The starting design is a 68-residue, three-helix minibinder that lays its first two helices against a bacterial DUF1285 domain-containing protein.

Starting design: NESLDEELEELRDEMLRLARGLSPESRERLLEIFRAALKALFGDNLSEEQVERIIEFMEEVIEEHERR

Target: MGRRGFDPLEIAERLARGELGPCGDGRFSIDRHGTWSYEGSMIARPELVRLFARVLHRLPDGRHFLITPFERIEVEVEDAPFLAVDLREETGEAGPRLVFRTNVGEEVVLSPRHPLRPVPDGRGGAVPYLALERGLEARVTRAVFYELVDRALPGADGRFGVISEGTWFPLEPEPR

This is the structural model for those sequences.
């Protein structure tokens, strides 16, 4: 049961519009390897990371916050808050379903609700980011990216991509 | 149940480790986030009273450590 008057998505939007401020200094961080820290101390137990991740949000302006009825704590995120560390293929009603697993154990189906966002890596390649709930993203690891490339097909615009649940998702940034 | 109790004990132990040496303000904020996350994740399986009891226990342990 939710708390009276508590809507974390509304709070996230109000934070992004400047209508609310953080409840103090940000003390959490997530590095590029998905390691969480509080006050400079690593959070070593995955169970606790998963617990805190349930109240993590990414605002429309790109900032990350833990949002509760009483706290709005900014989290310093170096790259993405999660990593997509495994990939498997299932047979679905619309053909193959590609399912990612994150470093915190959540499974996410590649779909229009959770698309890939390929970002140039500055060296002629790309890094895909998987869209999650609450505006969050998981960076696709190199190993998983190569698994995606093994399945890639050209799309209508000439970019290579993969098919999941009947929809094609690019692995390359849009041409300029 | 026993599986939930084991998970809660592990979470509690890590929280106590993280809370060690924190200022009262930093510790209070950490405990509040933990309280809210417990209610969000286990709300159907933990009563409000059970959550508050977990928090109270951790506060007592922390206070005892600070007296030494």
């Amino acid at each position: 049961m939710g708390r009276r008057g508590f809507d974390p998505l509304e709070i996230a939007e109000r934070l992004a519009r400047g209508e609310l401020g953080p409840c103090g200094d940000g003390r959490f961080s997530i590095d590029r390897h998905g390691t969480w820290s509080y006050e400079g101390s690593m959070i070593a137990r995955p169970e606790l990371v998963r617990l805190f991740a349930r109240v993590l949000h990414r605002l429309p302006d790109g900032r990350h916050f833990l949002i509760t009825p009483f706290e709005r704590i900014e989290v310093e995120v170096e790259d993405a808050p999660f990593l997509a560390v495994d990939l498997r293929e299932e047979t679905g009603e619309a053909g193959p379903r590609l399912v990612f697993r994150t470093n915190v154990g959540e499974e996410v189906v590649l779909s229009p609700r959770h698309p890939l966002r390929p970002v140039p890596d500055g060296r002629g390649g790309a890094v895909p980011y998987l869209a999650l709930e609450r505006g969050l993203e998981a960076r696709v690891t190199r190993a998983v990216f190569y698994e995606l490339v093994d399945r890639a097909l050209p799309g209508a615009d000439g970019r290579f991509g993969v098919i999941s649940e009947g929809t094609w998702f690019p692995l390359e940034p849009e041409p300029r | 149940n026993e599986s939930l109790d084991e998970e809660l004990e592990e979470l509690r132990d890590e929280m106590l480790r993280l809370a060690r040496g924190l200022s009262p303000e930093s510790r209070e904020r950490l405990l509040e986030i933990f309280r809210a996350a417990l209610k969000a994740l286990f709300g159907d399986n933990l009563s409000e009273e059970q959550v508050e009891r977990i928090i109270e226990f951790m506060e007592e342990v922390i206070e005892e450590h600070e007296r030494r």

The binder's Leu11, Met15, Phe34, Leu38 and Leu41 gather around a target helix bearing Leu48, Leu51 and Phe52, while its Leu22, Ser26 and Leu30 meet the target's Tyr38 on a strand. All structures here, and the effects of all substitutions, are computed rather than measured.

## Round 1: Glu32

The binder's Glu32, on helix 2, rests against the target's Phe70. If we built glutamate 32 to tryptophan, would it beat the starting design?

Result: Probably not; it is predicted to fall short. The tryptophan only grazes the target's Glu71, and the Phe70 contact is gone. The large ring seems to find no pocket here.

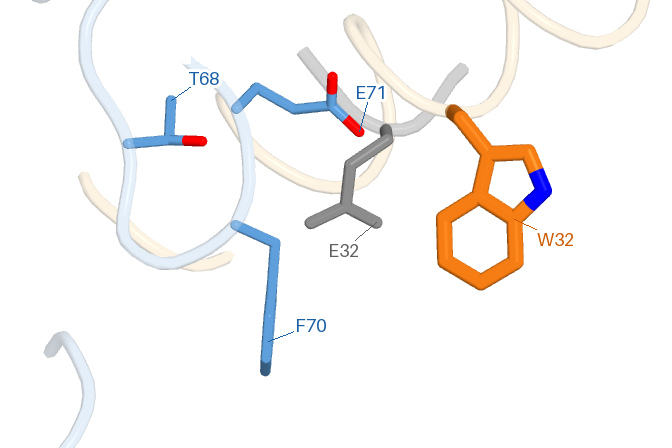
Glutamate 32 (gray) to tryptophan (orange), with the target's Thr68, Phe70 and Glu71 (blue). Dashes in these pictures mark polar contacts in a single prediction; the text goes by what most predictions agree on, which may be fewer bonds.

## Round 2: Ser26

On helix 2, the binder's Ser26 hydrogen-bonds to the target's Arg27 and Glu39, and through its backbone to Tyr38. Would serine 26 to threonine compromise the binder's hold?

Result: Yes, a weaker hold is predicted. Threonine touches the target's Tyr38 and Glu39 but makes none of those bonds. Its extra methyl group may disturb their geometry.

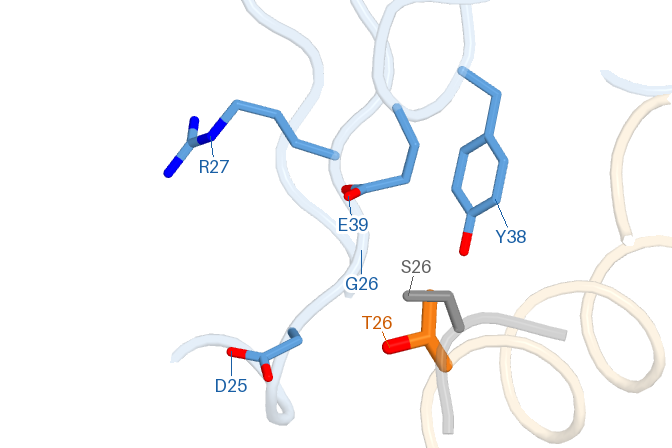
Serine 26 to threonine, with the target's Arg27, Tyr38 and Glu39.

## Round 3: Phe42

Late in helix 2, the binder's Phe42 just brushes the target's Leu51. Does phenylalanine 42 to leucine improve binding, or is it a liability?

Result: Neither; the prediction is about neutral, and the starting design stays. Leucine makes no lasting target contact, suggesting that the ring's light touch adds little.

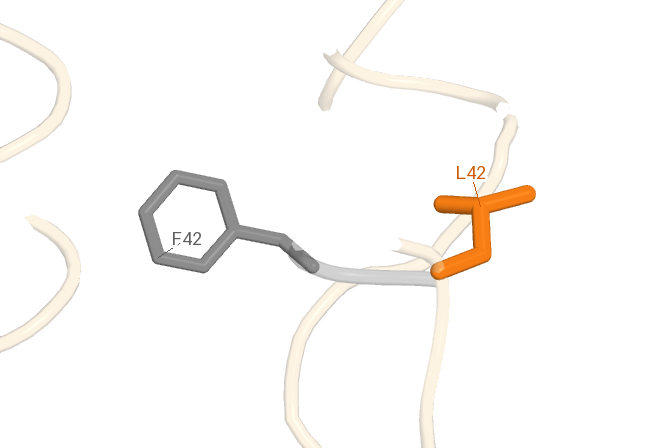
Phenylalanine 42 to leucine, with the old binder laid onto the new pose.

## Round 4: Glu48

The binder's Glu48 sits on helix 3, without consistent target contact. Is glutamate 48 to aspartate worth making?

Result: Probably, yes. A gain in binding is predicted, and this becomes the best design so far. Aspartate keeps the charge on a shorter side chain but also has no steady partner on the target, so the contacts don't explain the gain.

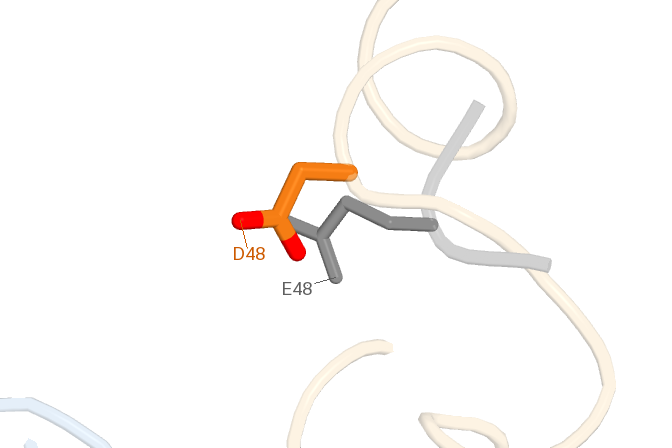
Glutamate 48 to aspartate, with no target residue near enough to draw.

## Round 5: Leu22

In the loop after helix 1, the binder's Leu22 leans on the target's Tyr38. Does binding get better or worse with leucine 22 to isoleucine?

Result: Worse, according to the prediction. Isoleucine still meets that tyrosine, so the contacts offer no clear cause. Branching next to the backbone may suit this loop less well.

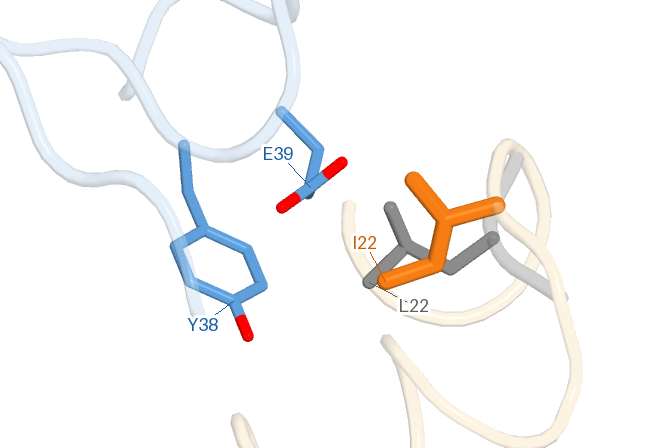
Leucine 22 to isoleucine, with the target's Tyr38 and Glu39.

## Round 6: Phe34

From the middle of helix 2, the binder's Phe34 covers the target's Leu48 and Leu51. Would you rate phenylalanine 34 to valine positive, negative or null for affinity?

Result: Strongly negative, as computed. Valine touches the target's Phe52 instead. Although new contacts form around the neighboring loop, the binder's Leu11, Met15 and Leu18 each lose a hydrophobic contact. The ring probably fills a space that helps seat both helices.

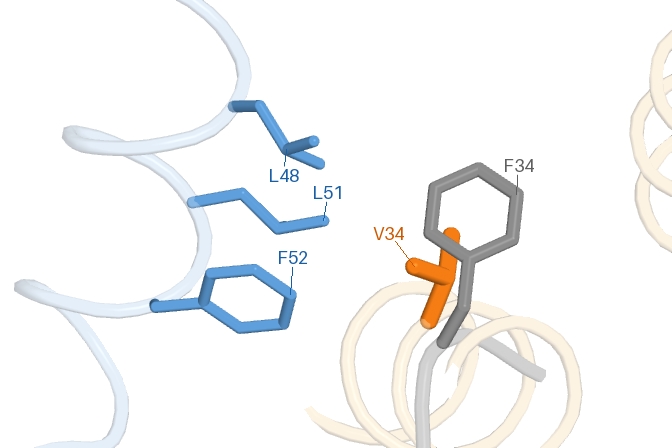
Phenylalanine 34 to valine, with the target's Leu48, Leu51 and Phe52.

## Round 7: Met15 and Gly43

The binder's Met15, on helix 1, lies against the target's Leu48, while its loop residue Gly43 has no regular target contact. Would methionine 15 to leucine, together with glycine 43 to arginine, beat the best design so far?

Result: Probably not; the pair is predicted to fall far short. Leu15 scarcely reaches the target's Leu48, and Arg43 finds no stable partner. Leucine may lack methionine's reach, or the loop may need glycine's flexibility; we cannot separate the two.

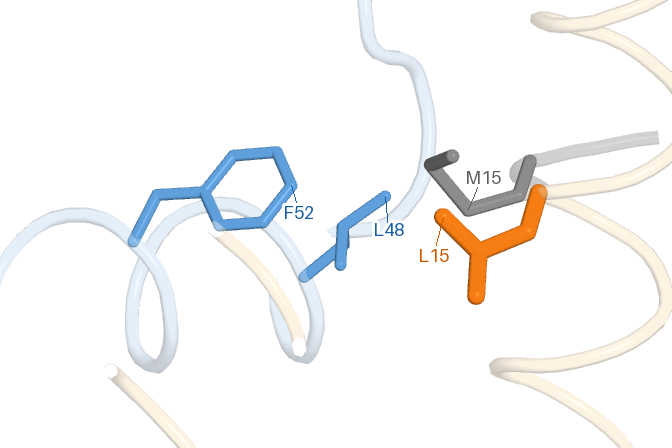
Methionine 15 to leucine, with the target's Leu48 and Phe52.

## Round 8: Leu41

Near the end of helix 2, the binder's Leu41 touches the target's Leu51, Arg54 and Val55. Would leucine 41 to valine loosen the hold?

Result: Unlikely; the hold is predicted to tighten, and Val41 joins Asp48 in the best design so far. Valine keeps the target's Leu51 and Arg54, and the binder's Ala37 now reaches the target's Phe52. A smaller side chain may let the helix settle closer.

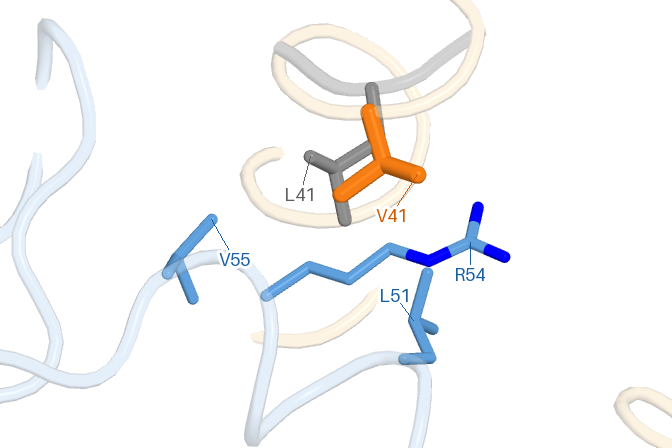
Leucine 41 to valine, with the target's Leu51, Arg54 and Val55.

## Round 9: Val41

The binder's Val41 now sits against the target's Leu51 and Arg54. Is valine 41 to tryptophan an improvement or a liability?

Result: It is a predicted liability. Tryptophan touches the same residues, but contacts shift elsewhere, with the binder's Ile33 leaving the target's Phe28. Since valine outperforms both leucine and tryptophan, this spot appears to prefer a compact side chain.

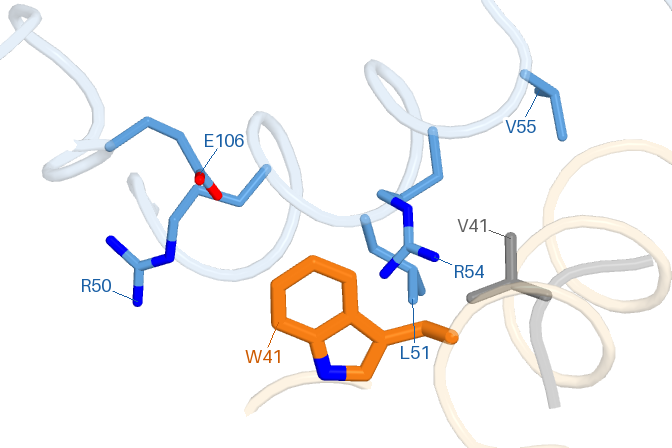
Valine 41 to tryptophan, with the target's Arg50, Leu51, Arg54, Val55 and Glu106.

## Round 10: Glu32

In the best design so far, the binder's Glu32 lies near the target's Glu71, another negative charge. Is glutamate 32 to glutamine worth it?

Result: Not for binding; little change is expected, so glutamate stays. Glutamine removes the like-charge pairing and only skims the target's Glu71, which suggests that the repulsion costs little.

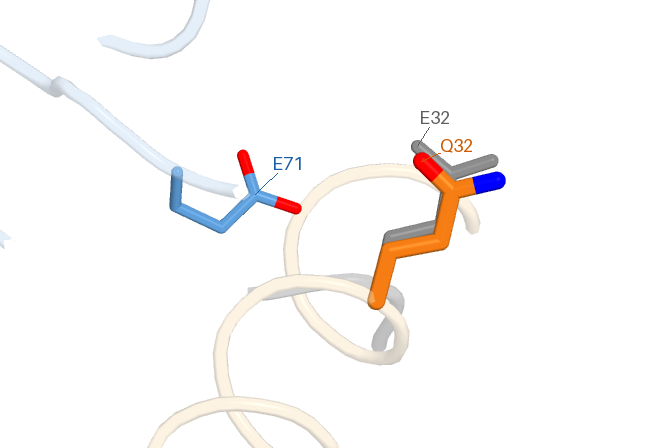
Glutamate 32 to glutamine, with the target's Glu71.

## Round 11: Leu30

The binder's Leu30, on helix 2, presses against the target's Tyr38 and hydrogen-bonds to it through its own backbone. Can you tell whether leucine 30 to isoleucine makes binding better or worse?

Result: Worse, as modelled. Isoleucine touches the target's Phe28 as well as Tyr38, but the hydrogen bond disappears, as does one from the binder's Arg17 to the backbone of the target's Met42. The altered branching may nudge the binder out of position.

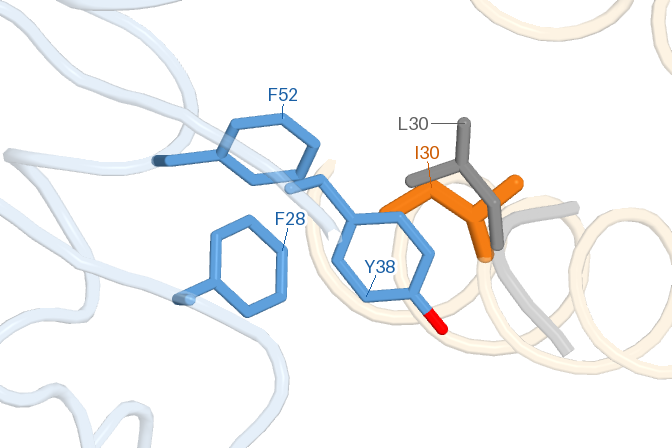
Leucine 30 to isoleucine, with the target's Phe28, Tyr38 and Phe52.

## Round 12: Glu14 and Leu18

On helix 1, the binder's Glu14 hydrogen-bonds to the target's backbone at Ala44 and Arg45, and its Leu18 meets the target's Ser41 and Ile43. Is glutamate 14 to arginine, with leucine 18 to phenylalanine, positive, negative or null for affinity?

Result: Strongly negative, by prediction. The binder cannot be placed reliably, so there are no new contacts to read. A positive charge near the target's Arg45, crowding by the ring, or both could be responsible.

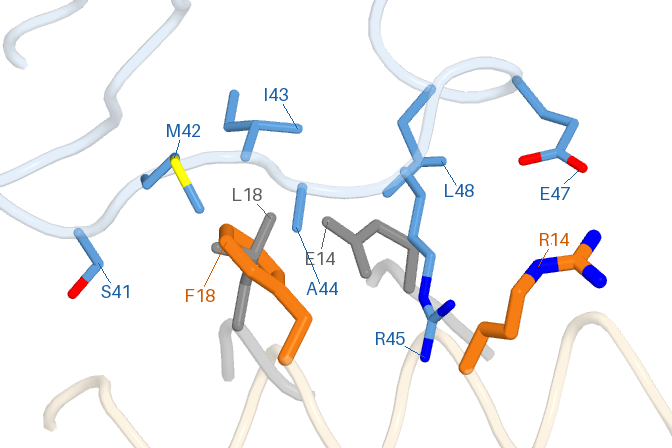
Glutamate 14 to arginine and leucine 18 to phenylalanine, with target residues including Ser41, Ile43, Ala44 and Arg45.

## Round 13: Phe42

In the best design so far, Phe42 on helix 2 rests on the target's Leu51. If we built phenylalanine 42 to lysine, would it bind better?

Result: Probably not; weaker binding is predicted. Lysine makes no sustained target contact, and the binder's Ala40 leaves the target's Thr68. Leucine also lacks contact in round 3, at no apparent cost, so the trouble may be lysine's charge or lower hydrophobicity.

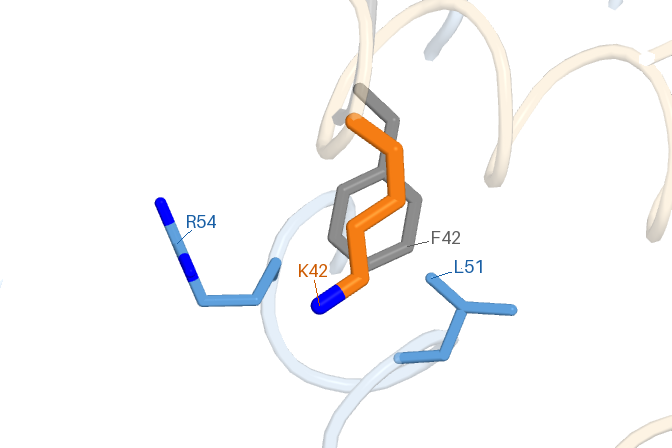
Phenylalanine 42 to lysine, with the target's Leu51 and Arg54.

## Round 14: Leu38

The binder's Leu38, on helix 2, also contacts the target's Leu51. Would leucine 38 to phenylalanine compromise the hold?

Result: Yes, and the predicted loss is large. The ring hardly meets the target's Leu51, while other contacts persist. That alone scarcely explains such a drop; perhaps the ring fits poorly among the binder's own helices.

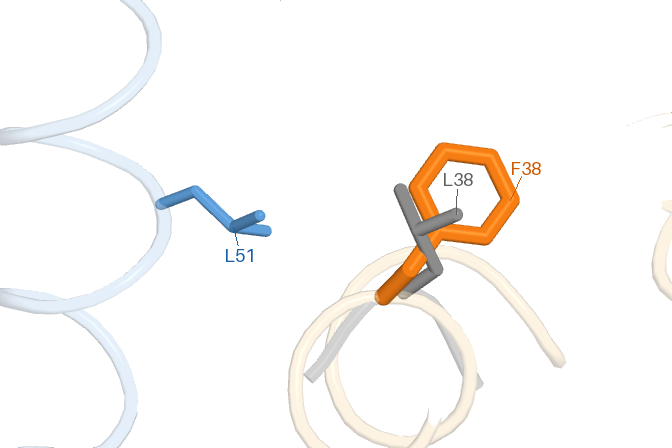
Leucine 38 to phenylalanine, with the target's Leu51.

## Round 15: Glu10 and Glu14

On helix 1, the binder's Glu10 forms a salt bridge with the target's Arg45 but lies near the target's like-charged Glu47. The binder's Glu14 bonds to the target's backbone at Ala44 and Arg45. Does glutamate 10 to arginine, with glutamate 14 to alanine, improve binding, or is it a liability?

Result: It improves predicted binding, and both substitutions are kept. Arg10 lies against the target's Glu47, and Ala14 against the target's Arg45 and Leu48. Relieving repulsion and burying less charge may outweigh the lost salt bridge and hydrogen bonds, though neither substitution is tested alone.

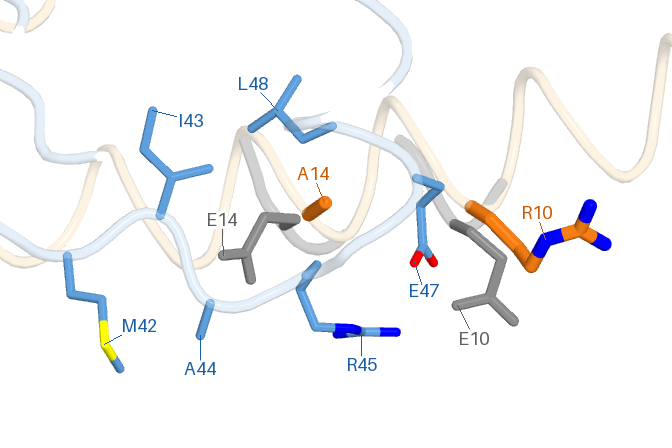
Glutamate 10 to arginine and glutamate 14 to alanine, with target residues including Ala44, Arg45, Glu47 and Leu48.

## What the target wants

The overall best design carries Arg10, Ala14, Val41 and Asp48. It is predicted to bind far better than the start, with a confidently modelled interface.

Final design: NESLDEELERLRDAMLRLARGLSPESRERLLEIFRAALKAVFGDNLSDEQVERIIEFMEEVIEEHERR

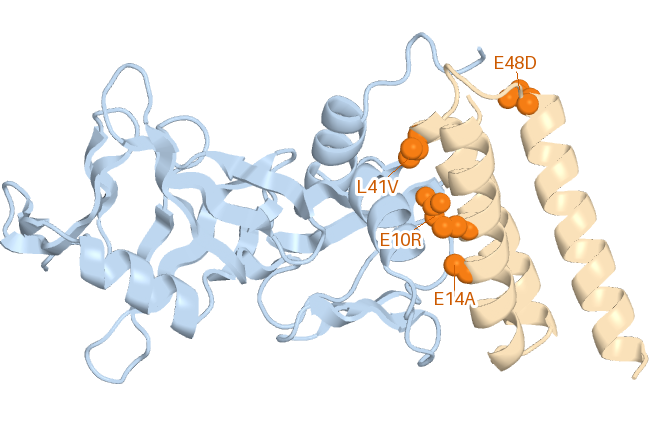
The final complex, with the target pale blue, the binder pale orange and the substituted side chains as orange spheres.

The predictions favor a closely fitted hydrophobic face over the target's Leu48 and Leu51. On the binder, that means a large ring at 34, leucine at 38, compact valine at 41 and a nonpolar residue at 42, supported by Leu11 and Met15. Around the target's Tyr38, they favor the binder's Leu22, Ser26 and Leu30 over similar residues that branch next to the backbone.

Near the target's Arg45 and Glu47, they favor the binder's Arg10 and Ala14 as a pair. They also prefer aspartate at binder position 48, whose salt bridge to the target's Arg3 appears in the final model but not when it is introduced. Binder position 32 accepts glutamate or glutamine.

The predictions argue against bulky rings at binder positions 32, 38 and 41, valine at 34 and lysine at 42, and against combining Leu15 with Arg43 or Arg14 with Phe18.